# Shaping a minibinder against an enoyl-CoA hydratase

One phenylalanine stands out at this site on an enoyl-CoA hydratase from Actinomycetota. It sits on a target strand, where a 93-residue minibinder pairs with its backbone and also covers its ring with a helix.

Target sequence, possibly a single domain: MPLNNFRSRRLRRFVGHCFTGGLEFALACDLLVAAESTKLGDTHGQWGLVPIWGMSRRLPERVGRSTAKELMFTSRRITGSQAAEIGLVDHAVPDDDLDSFVDSLAGEICENSWDTNRIVKKLIAGGDERSREESLLWERTQPFGMPRDMQERMNRGR

Starting binder: NRIVPIYIPLDDDDPEEKLRLRAMEALFELQYIIRESEELMPLFNGFALKMGEPKYIKMLASDEFREFIRELKKLDPEERRERLKALAKKYLN

The two are predicted to dock like this:
């Protein structure tokens, strides 16, 4: 049963666990918020496994190649605080504040135009497939059109 | 002791994206259930190799699999392990 149809259409939140496959799934999402005390690690190497869900691409994208290699080669565990310092997660907050912080962040996202949010995400992804010059020209072509709620939001703002 | 991934859906009412998000949600829940059992991690990774195939996305997004997850949460650790092994054997063929 859906808890809130409005939230399921505009933003999805998951309950994650940050080892190996769980970390790989989390890296496929847009934003990551961790409790400061949580433990994170890529433990593929501990078990003689290799990534199959995008970690070899997404982990270096967040933390840089050398830091990604060290984490992957060692199967080292780090805290949520350490993860935020190196860019593996976007925020680390005190454990007791995690739910309220995520609720506040989700509220900010949901107050924004959902069409703007999804189009911006598409523009970033499509730009990554192009050279810098090509991506800027492509953006100006408005490949995804105008946000559908632009008129409504302009009327409400004035 | 947690992490909260946040995902912005790309298209409204896209049936394929809805199925993928439901499947992703199920995978997060399964990972969470086995999070403390290192013995189950290789089993989960083998199962996950199959879950990228389109035919498994519908199964993962199904009400039947959601009920399976609920039943797992009620089992003791030994029975949970046996059910997860049976699941993996069923889908690793």

The structures are predicted, and every effect described comes from a computed assessment of the interface, not from an experiment.

The phenylalanine is target Phe14. The binder's opening strand runs between target segments 12–16 and 30–35, and the loop that follows meets the target helix bearing Trp114, Arg118 and Lys122. The binder's first helix covers Phe14 and Phe25 of the target, while its second reaches target Trp47 and Trp53. Each round alters the current lead, which at first is the starting design.

## Round 1: Phe28→Met

Phe28→Met, in the binder's first helix, is predicted to leave binding about the same. The ring lies against target Phe14, Gly16, Phe25, Ala26 and Cys29. Methionine keeps both phenylalanines, loses the other three and gains His17. A flexible hydrophobic chain seems an adequate substitute, but the current lead stands.

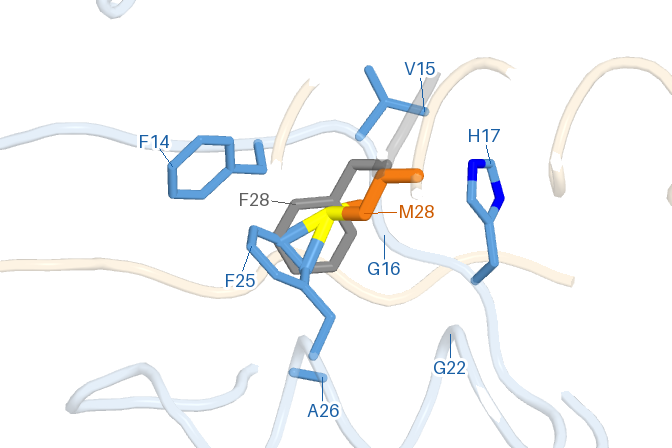
Binder Phe28→Met near target Phe14, His17 and Phe25, with the old side chain gray, the new one orange and target residues blue. In every panel, a dashed line is a polar contact in that particular model; only those that persist from model to model count as bonds in the text.

## Round 2: Asp11→Glu + Phe28→Met

For Asp11→Glu + Phe28→Met, the predicted effect is neutral. In the binder's loop, either acid forms salt bridges with target Arg118 and Lys122, so the extra length adds no partner. Met28 now touches only target Phe25, while binder Met24 also picks up that ring, perhaps compensating. Neither replacement is kept.

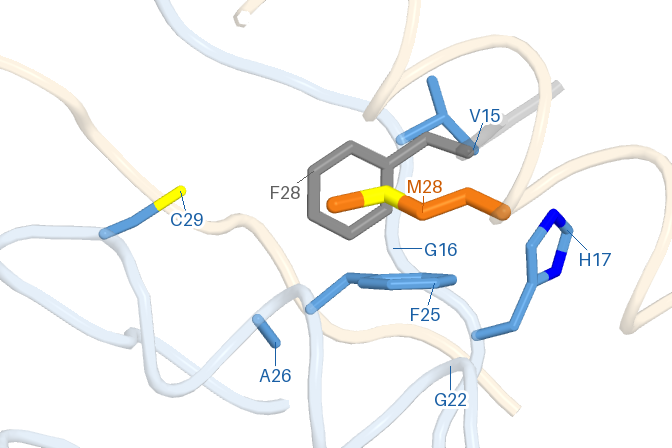
Binder Phe28→Met near target Gly16, Phe25 and Ala26.

## Round 3: Asp12→Glu + Glu39→Ile

Asp12→Glu + Glu39→Ile is computed to make little difference and is set aside. Binder Asp12 rests on target Trp114 and pairs with Arg148, whereas glutamate turns to target Arg9. Binder Asp11 also loses its salt bridges. Position 39, in the second helix, has no consistent partner with either side chain. The loop appears to tolerate some reshuffling of its charge pairs.

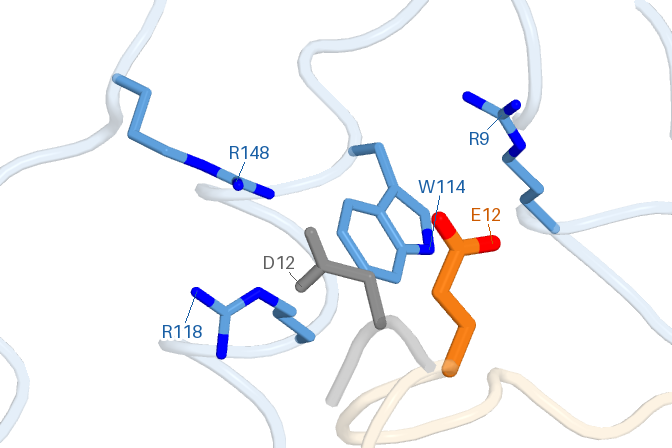
Binder Asp12→Glu among target Arg9, Trp114 and Arg148.

## Round 4: Glu38→Leu

With Glu38→Leu, the design is predicted to bind about as well as before. This second-helix position keeps its contact with target Trp47 but gives up a salt bridge to target Arg77. That bridge is probably dispensable, as exposed charge pairs often are. The current lead retains glutamate.

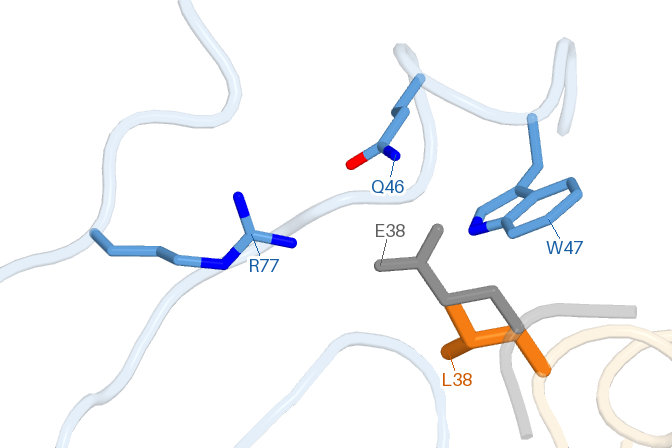
Binder Glu38→Leu beside target Trp47 and Arg77.

## Round 5: Arg35→His + Glu38→Arg

Predicted binding holds steady with Arg35→His + Glu38→Arg, and neither is adopted. At the end of the binder's first helix, His35 still touches target His17, though the backbone hydrogen bond there is gone. Arg38 stays against target Trp47 without the bridge to Arg77. Acidic, neutral and basic side chains have now all reached that tryptophan, suggesting that charge matters little at position 38.

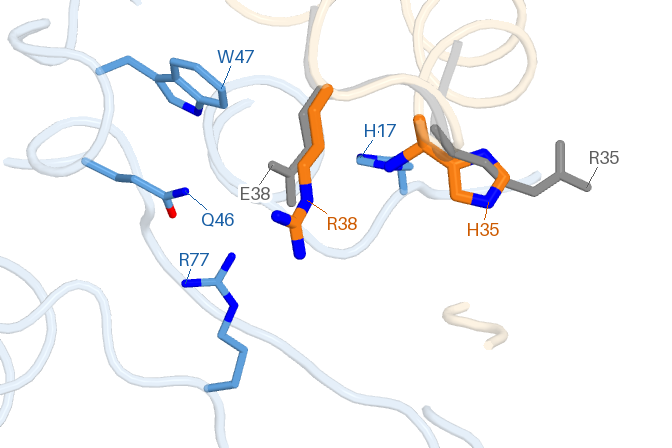
Binder Arg35→His + Glu38→Arg with target His17, Trp47 and Arg77.

## Round 6: Tyr32→Val + Gly52→Phe

Tyr32→Val + Gly52→Phe has no clear predicted effect, so the current lead remains. In the first helix, the smaller valine preserves tyrosine's contact with target Val15. Binder position 52, in a loop, has no stable contact as glycine and only grazes target Ile52 and Trp53 as phenylalanine. The added ring finds little surface to cover.

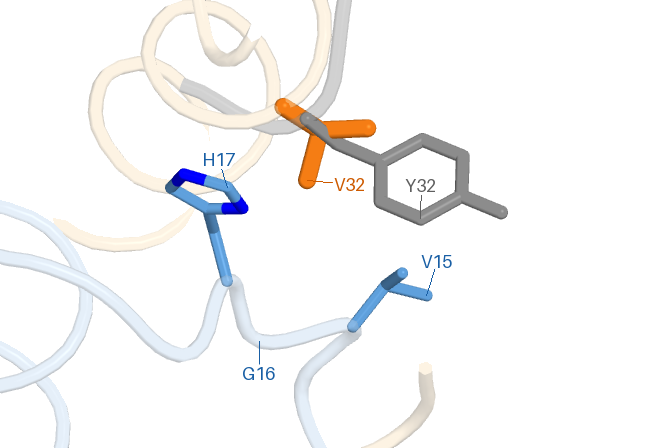
Binder Tyr32→Val beside target Val15, Gly16 and His17.

## Round 7: Asp11→Glu + Leu27→Lys

Asp11→Glu + Leu27→Lys is predicted to strengthen binding, and both replacements enter the current lead. In the first helix, Lys27 keeps leucine's contact with target Phe25 and adds Gly21; lysine's long hydrocarbon stem can pack while its charged tip stays in water. Glu11 pairs only with target Lys122 here, although later models of this design restore Arg118.

Elsewhere, binder Tyr56 gains target Trp53 as binder Met51 loses it. Since Glu11 brought no gain in round 2, Lys27 is the likelier contributor, but it is never tested alone.

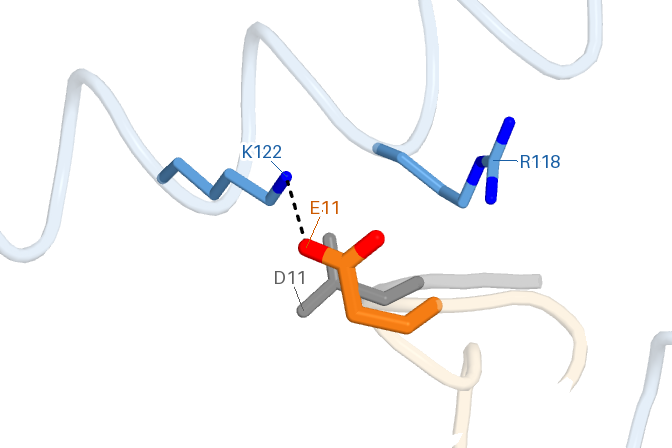
Binder Asp11→Glu facing target Arg118 and Lys122.

## Round 8: Arg2→Lys + Leu49→Ser

The predicted effect of Arg2→Lys + Leu49→Ser is negligible, and the pair is dropped. On the binder's strand, lysine retains backbone hydrogen bonds to target Ala35 and Thr38 and contact with Leu98. It adds target Val15 but loses arginine's salt bridge to Asp99. In the second helix, Ser49 only brushes target Ile52, which leucine packed against. Neither lost interaction looks essential.

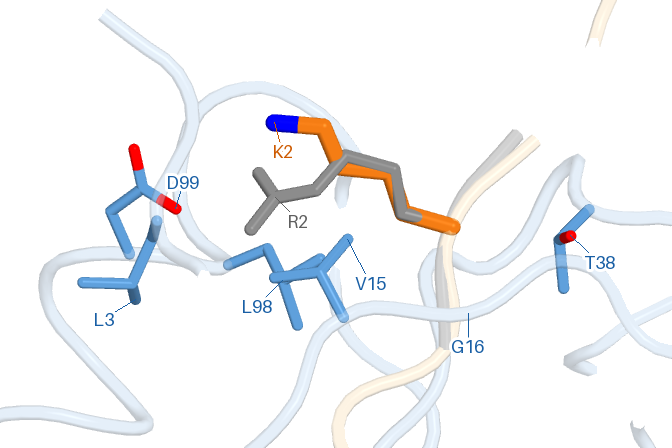
Binder Arg2→Lys near target Val15, Thr38, Leu98 and Asp99.

## Round 9: Asn45→Tyr

Asn45→Tyr is predicted to boost binding and is carried forward. From the binder's second helix, asparagine reaches only target Leu49. Tyrosine spreads over target Leu49, Val50 and Ile52 and forms a hydrogen bond to the Val50 backbone.

This single replacement earns the credit. The likely reason is that the target loop offers both hydrophobic side chains and an available backbone group, which suits a broad ring carrying a hydroxyl.

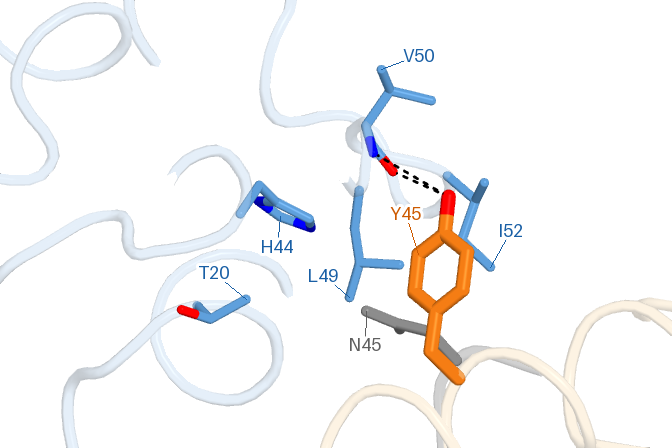
Binder Asn45→Tyr against target Leu49, Val50 and Ile52.

## Round 10: Glu11→Asp + Tyr45→Glu

Glu11→Asp + Tyr45→Glu is computed to be strongly unfavorable and is rejected. Glu45 touches only target Leu49, giving up Val50, Ile52 and the hydrogen bond. Asp11 keeps target Lys122 but loses Arg118, and neighboring binder loop residues shed contacts too. Swapping the ring for a charge beside a hydrophobic patch plausibly explains much of the decline, though the two effects cannot be separated.

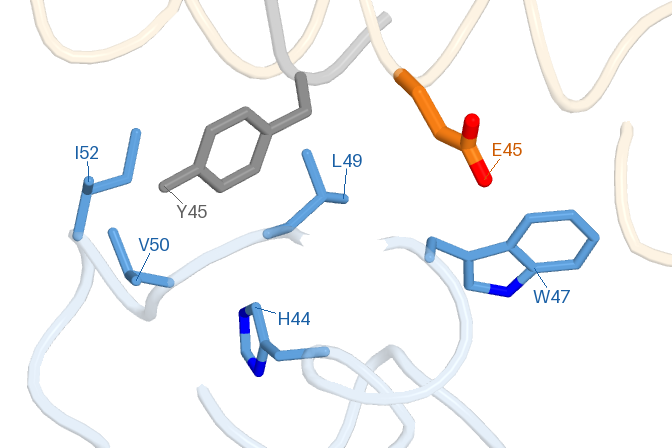
Binder Tyr45→Glu near target Leu49, Val50 and Ile52.

## Round 11: Ile3→Val + Pro5→Met

Ile3→Val + Pro5→Met neither strengthens nor weakens predicted binding appreciably. These strand positions keep their backbone pairing with target Gly16 and Phe14, respectively. Val3 retains target Cys18 and gains Leu40, but no longer packs against Gly16, Leu32 or Ala34. Met5 keeps most of proline's neighbors, trading target Gly16 for Val15. There seems to be some freedom in hydrophobic shape here, and the current lead is unchanged.

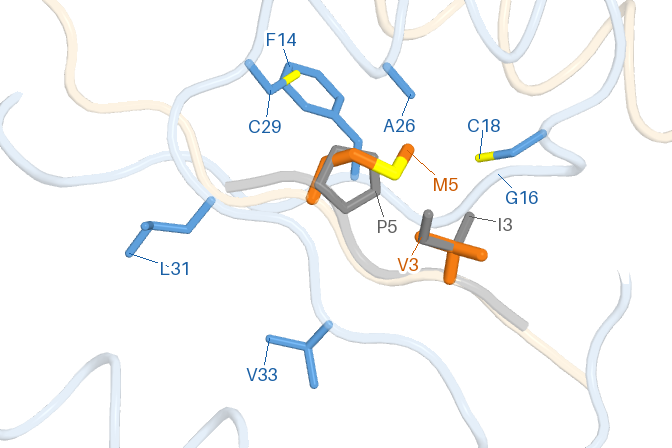
Binder Ile3→Val + Pro5→Met among target Phe14, Gly16, Cys18, Ala26 and Cys29.

## Round 12: Arg35→Glu

With Arg35→Glu, the design is predicted to bind worse, so arginine stays. In the current lead, Arg35 has no lasting target contact. Glutamate touches target His17 and forms hydrogen bonds to it and to the backbones of Cys18 and Phe19. Meanwhile binder Asn1 loses its hydrogen bonds to target Thr38 and Lys39.

The new contacts do not explain the outcome. One possibility is that stripping water from the carboxylate costs more than its bonds return.

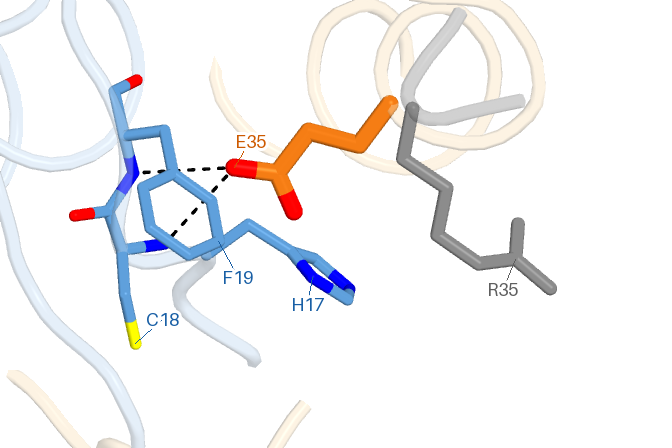
Binder Arg35→Glu beside target His17, Cys18 and Phe19.

## Round 13: Glu53→Arg

Glu53→Arg is computed to be neutral and is not retained. From the binder's third helix, either side chain lies against target Trp53. As at position 38, a long side chain seems able to meet a tryptophan whichever charge it carries.

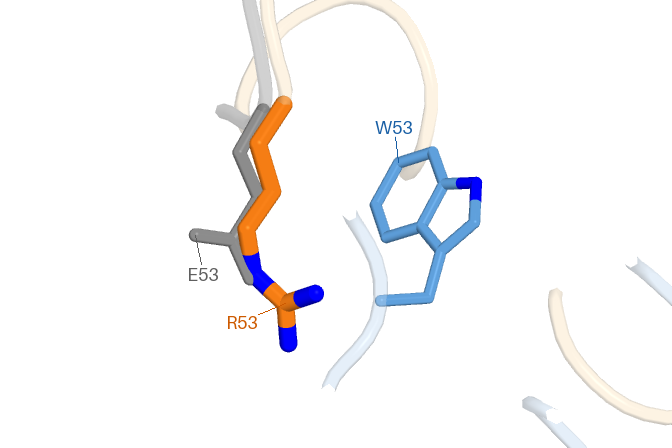
Binder Glu53→Arg next to target Trp53.

## Round 14: Ile6→Glu + Leu21→Ile

Ile6→Glu + Leu21→Ile is predicted to weaken binding sharply and is discarded. On the binder's strand, Glu6 preserves backbone pairing with target Asp30 and Leu31 but loses isoleucine's packing against Leu11 and Leu31. In the first helix, Ile21 touches target Arg12 just as leucine does. The charge placed between two target leucines is the likelier culprit, although it is not tested separately.

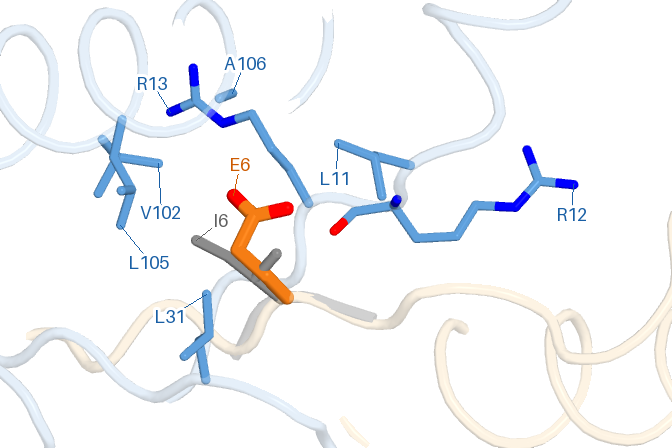
Binder Ile6→Glu near target Leu11, Leu31 and Leu105.

## Round 15: Ile8→Phe

For Ile8→Phe, the predicted effect is strongly negative, and isoleucine remains. Just past the binder's strand, Ile8 packs against target Leu11 and Asn117, with backbone hydrogen bonds to Asp30 and Lys121. Phenylalanine keeps these and adds target Ile109, Trp114 and Arg118.

However, binder Leu10 loses its backbone bond to target Arg118, and binder Asp12 leaves Trp114. The ring may be too large, displacing the loop even as it touches more residues.

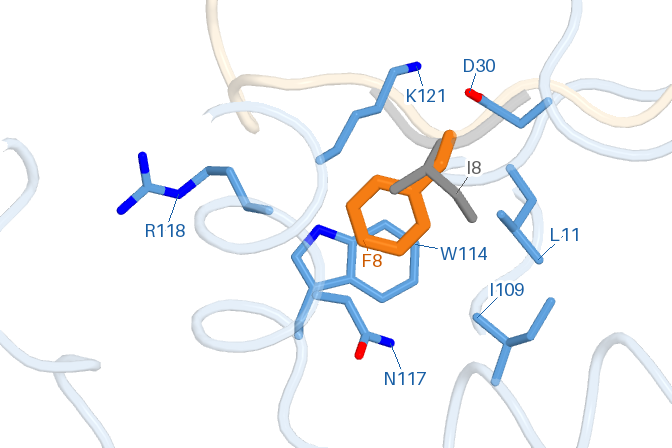
Binder Ile8→Phe among target Leu11, Ile109, Trp114, Asn117 and Arg118.

## Round 16: Pro9→Thr

Pro9→Thr is predicted to diminish binding greatly, so proline is kept. In the binder's loop, Pro9 rests on target Arg10 and Leu11, and its backbone bonds to Trp114. Threonine adds hydrogen bonds to target Arg9, Arg10 and Trp114 but loses Leu11. Farther away, binder Tyr45 loses its packing against target Val50. Proline's rigid ring may hold the loop in a useful shape, which extra hydrogen bonds do not replace.

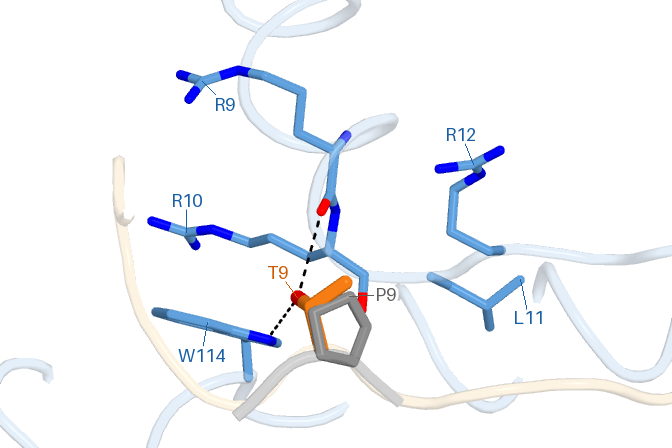
Binder Pro9→Thr with target Arg9, Arg10, Leu11 and Trp114.

## Round 17: Asn1→Gly + Tyr45→Met

The pair Asn1→Gly + Tyr45→Met is computed to be unfavorable and is not adopted. At the binder's N terminus, glycine gives up hydrogen bonds to target Thr38 and Lys39. Met45 touches target Thr20 and Leu49, but loses Val50, Ile52 and tyrosine's hydrogen bond. Either loss could matter. Like asparagine and glutamate, methionine fails to span the target loop, which suggests that hydrophobicity alone is insufficient.

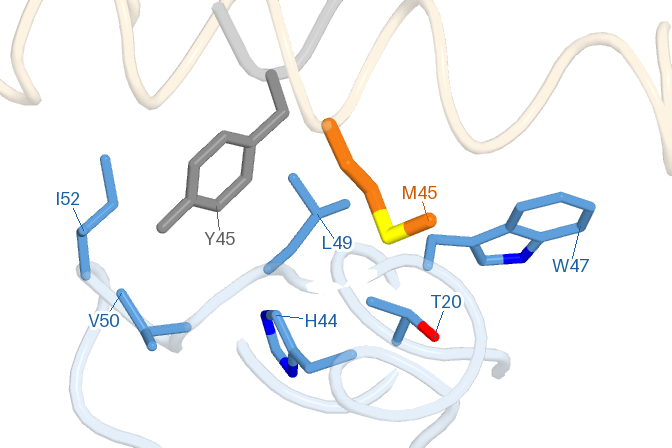
Binder Tyr45→Met near target Thr20, Leu49, Val50 and Ile52.

## Round 18: Arg2→His + Gln31→Met

With Arg2→His + Gln31→Met, the design is predicted to bind far worse, and the current lead stands. His2 keeps target Thr38 and Leu98 but loses the Asp99 salt bridge and the backbone pairing with Ala35. In the first helix, Met31 keeps target Gly22 and exchanges Gly21 for Phe25.

Lysine at position 2 also lacked the salt bridge, without evident cost, so the lost strand pairing is the stronger suspect. A contribution from Met31 cannot be excluded.

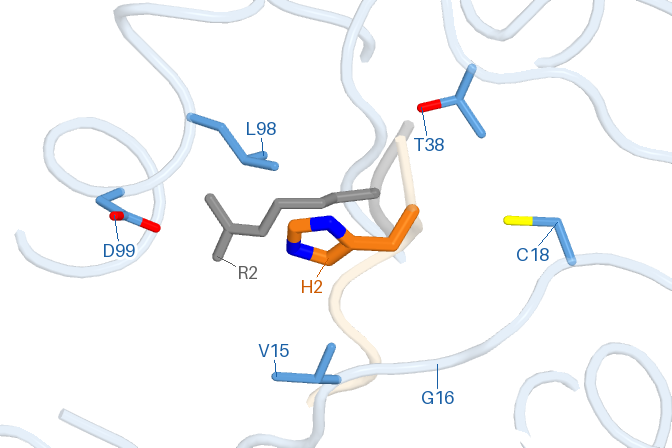
Binder Arg2→His near target Thr38, Leu98 and Asp99.

## What this target wants

The best design is the lead from round 9, carrying Asp11→Glu + Leu27→Lys + Asn45→Tyr. It is predicted to bind far better than the starting design, and its interface is modelled with confidence.

Final binder: NRIVPIYIPLEDDDPEEKLRLRAMEAKFELQYIIRESEELMPLFYGFALKMGEPKYIKMLASDEFREFIRELKKLDPEERRERLKALAKKYLN

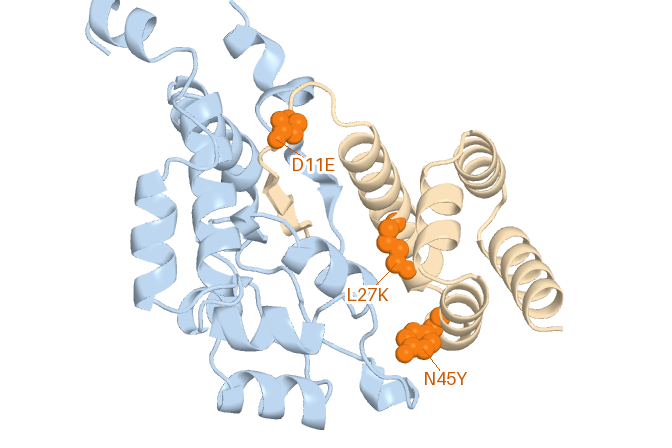
The final complex, with the target pale blue, the binder pale orange and side chains that differ from the start shown as orange spheres.

The predictions favor a binder strand that stays fully paired from position 2 to position 7, with arginine or lysine at 2 and hydrophobic side chains at 3, 5 and 6. In the following loop, they favor the compact Ile8 and rigid Pro9 against target Leu11, then acids at 11 and 12 facing the target's arginines and Lys122.

In the first helix, the models accept phenylalanine or methionine at 28 over target Phe25 and appear to prefer lysine at 27. The clearest single gain is binder Tyr45, which covers target Leu49, Val50 and Ile52 and bonds to that loop's backbone. Charge seems to matter little at binder positions 38 and 53.

The predictions disfavor phenylalanine at 8, threonine at 9 and glutamate at 35, even though each adds contacts. On the weaker evidence of paired replacements, they also argue against acids at 6 or 45, methionine at 45 and histidine at 2.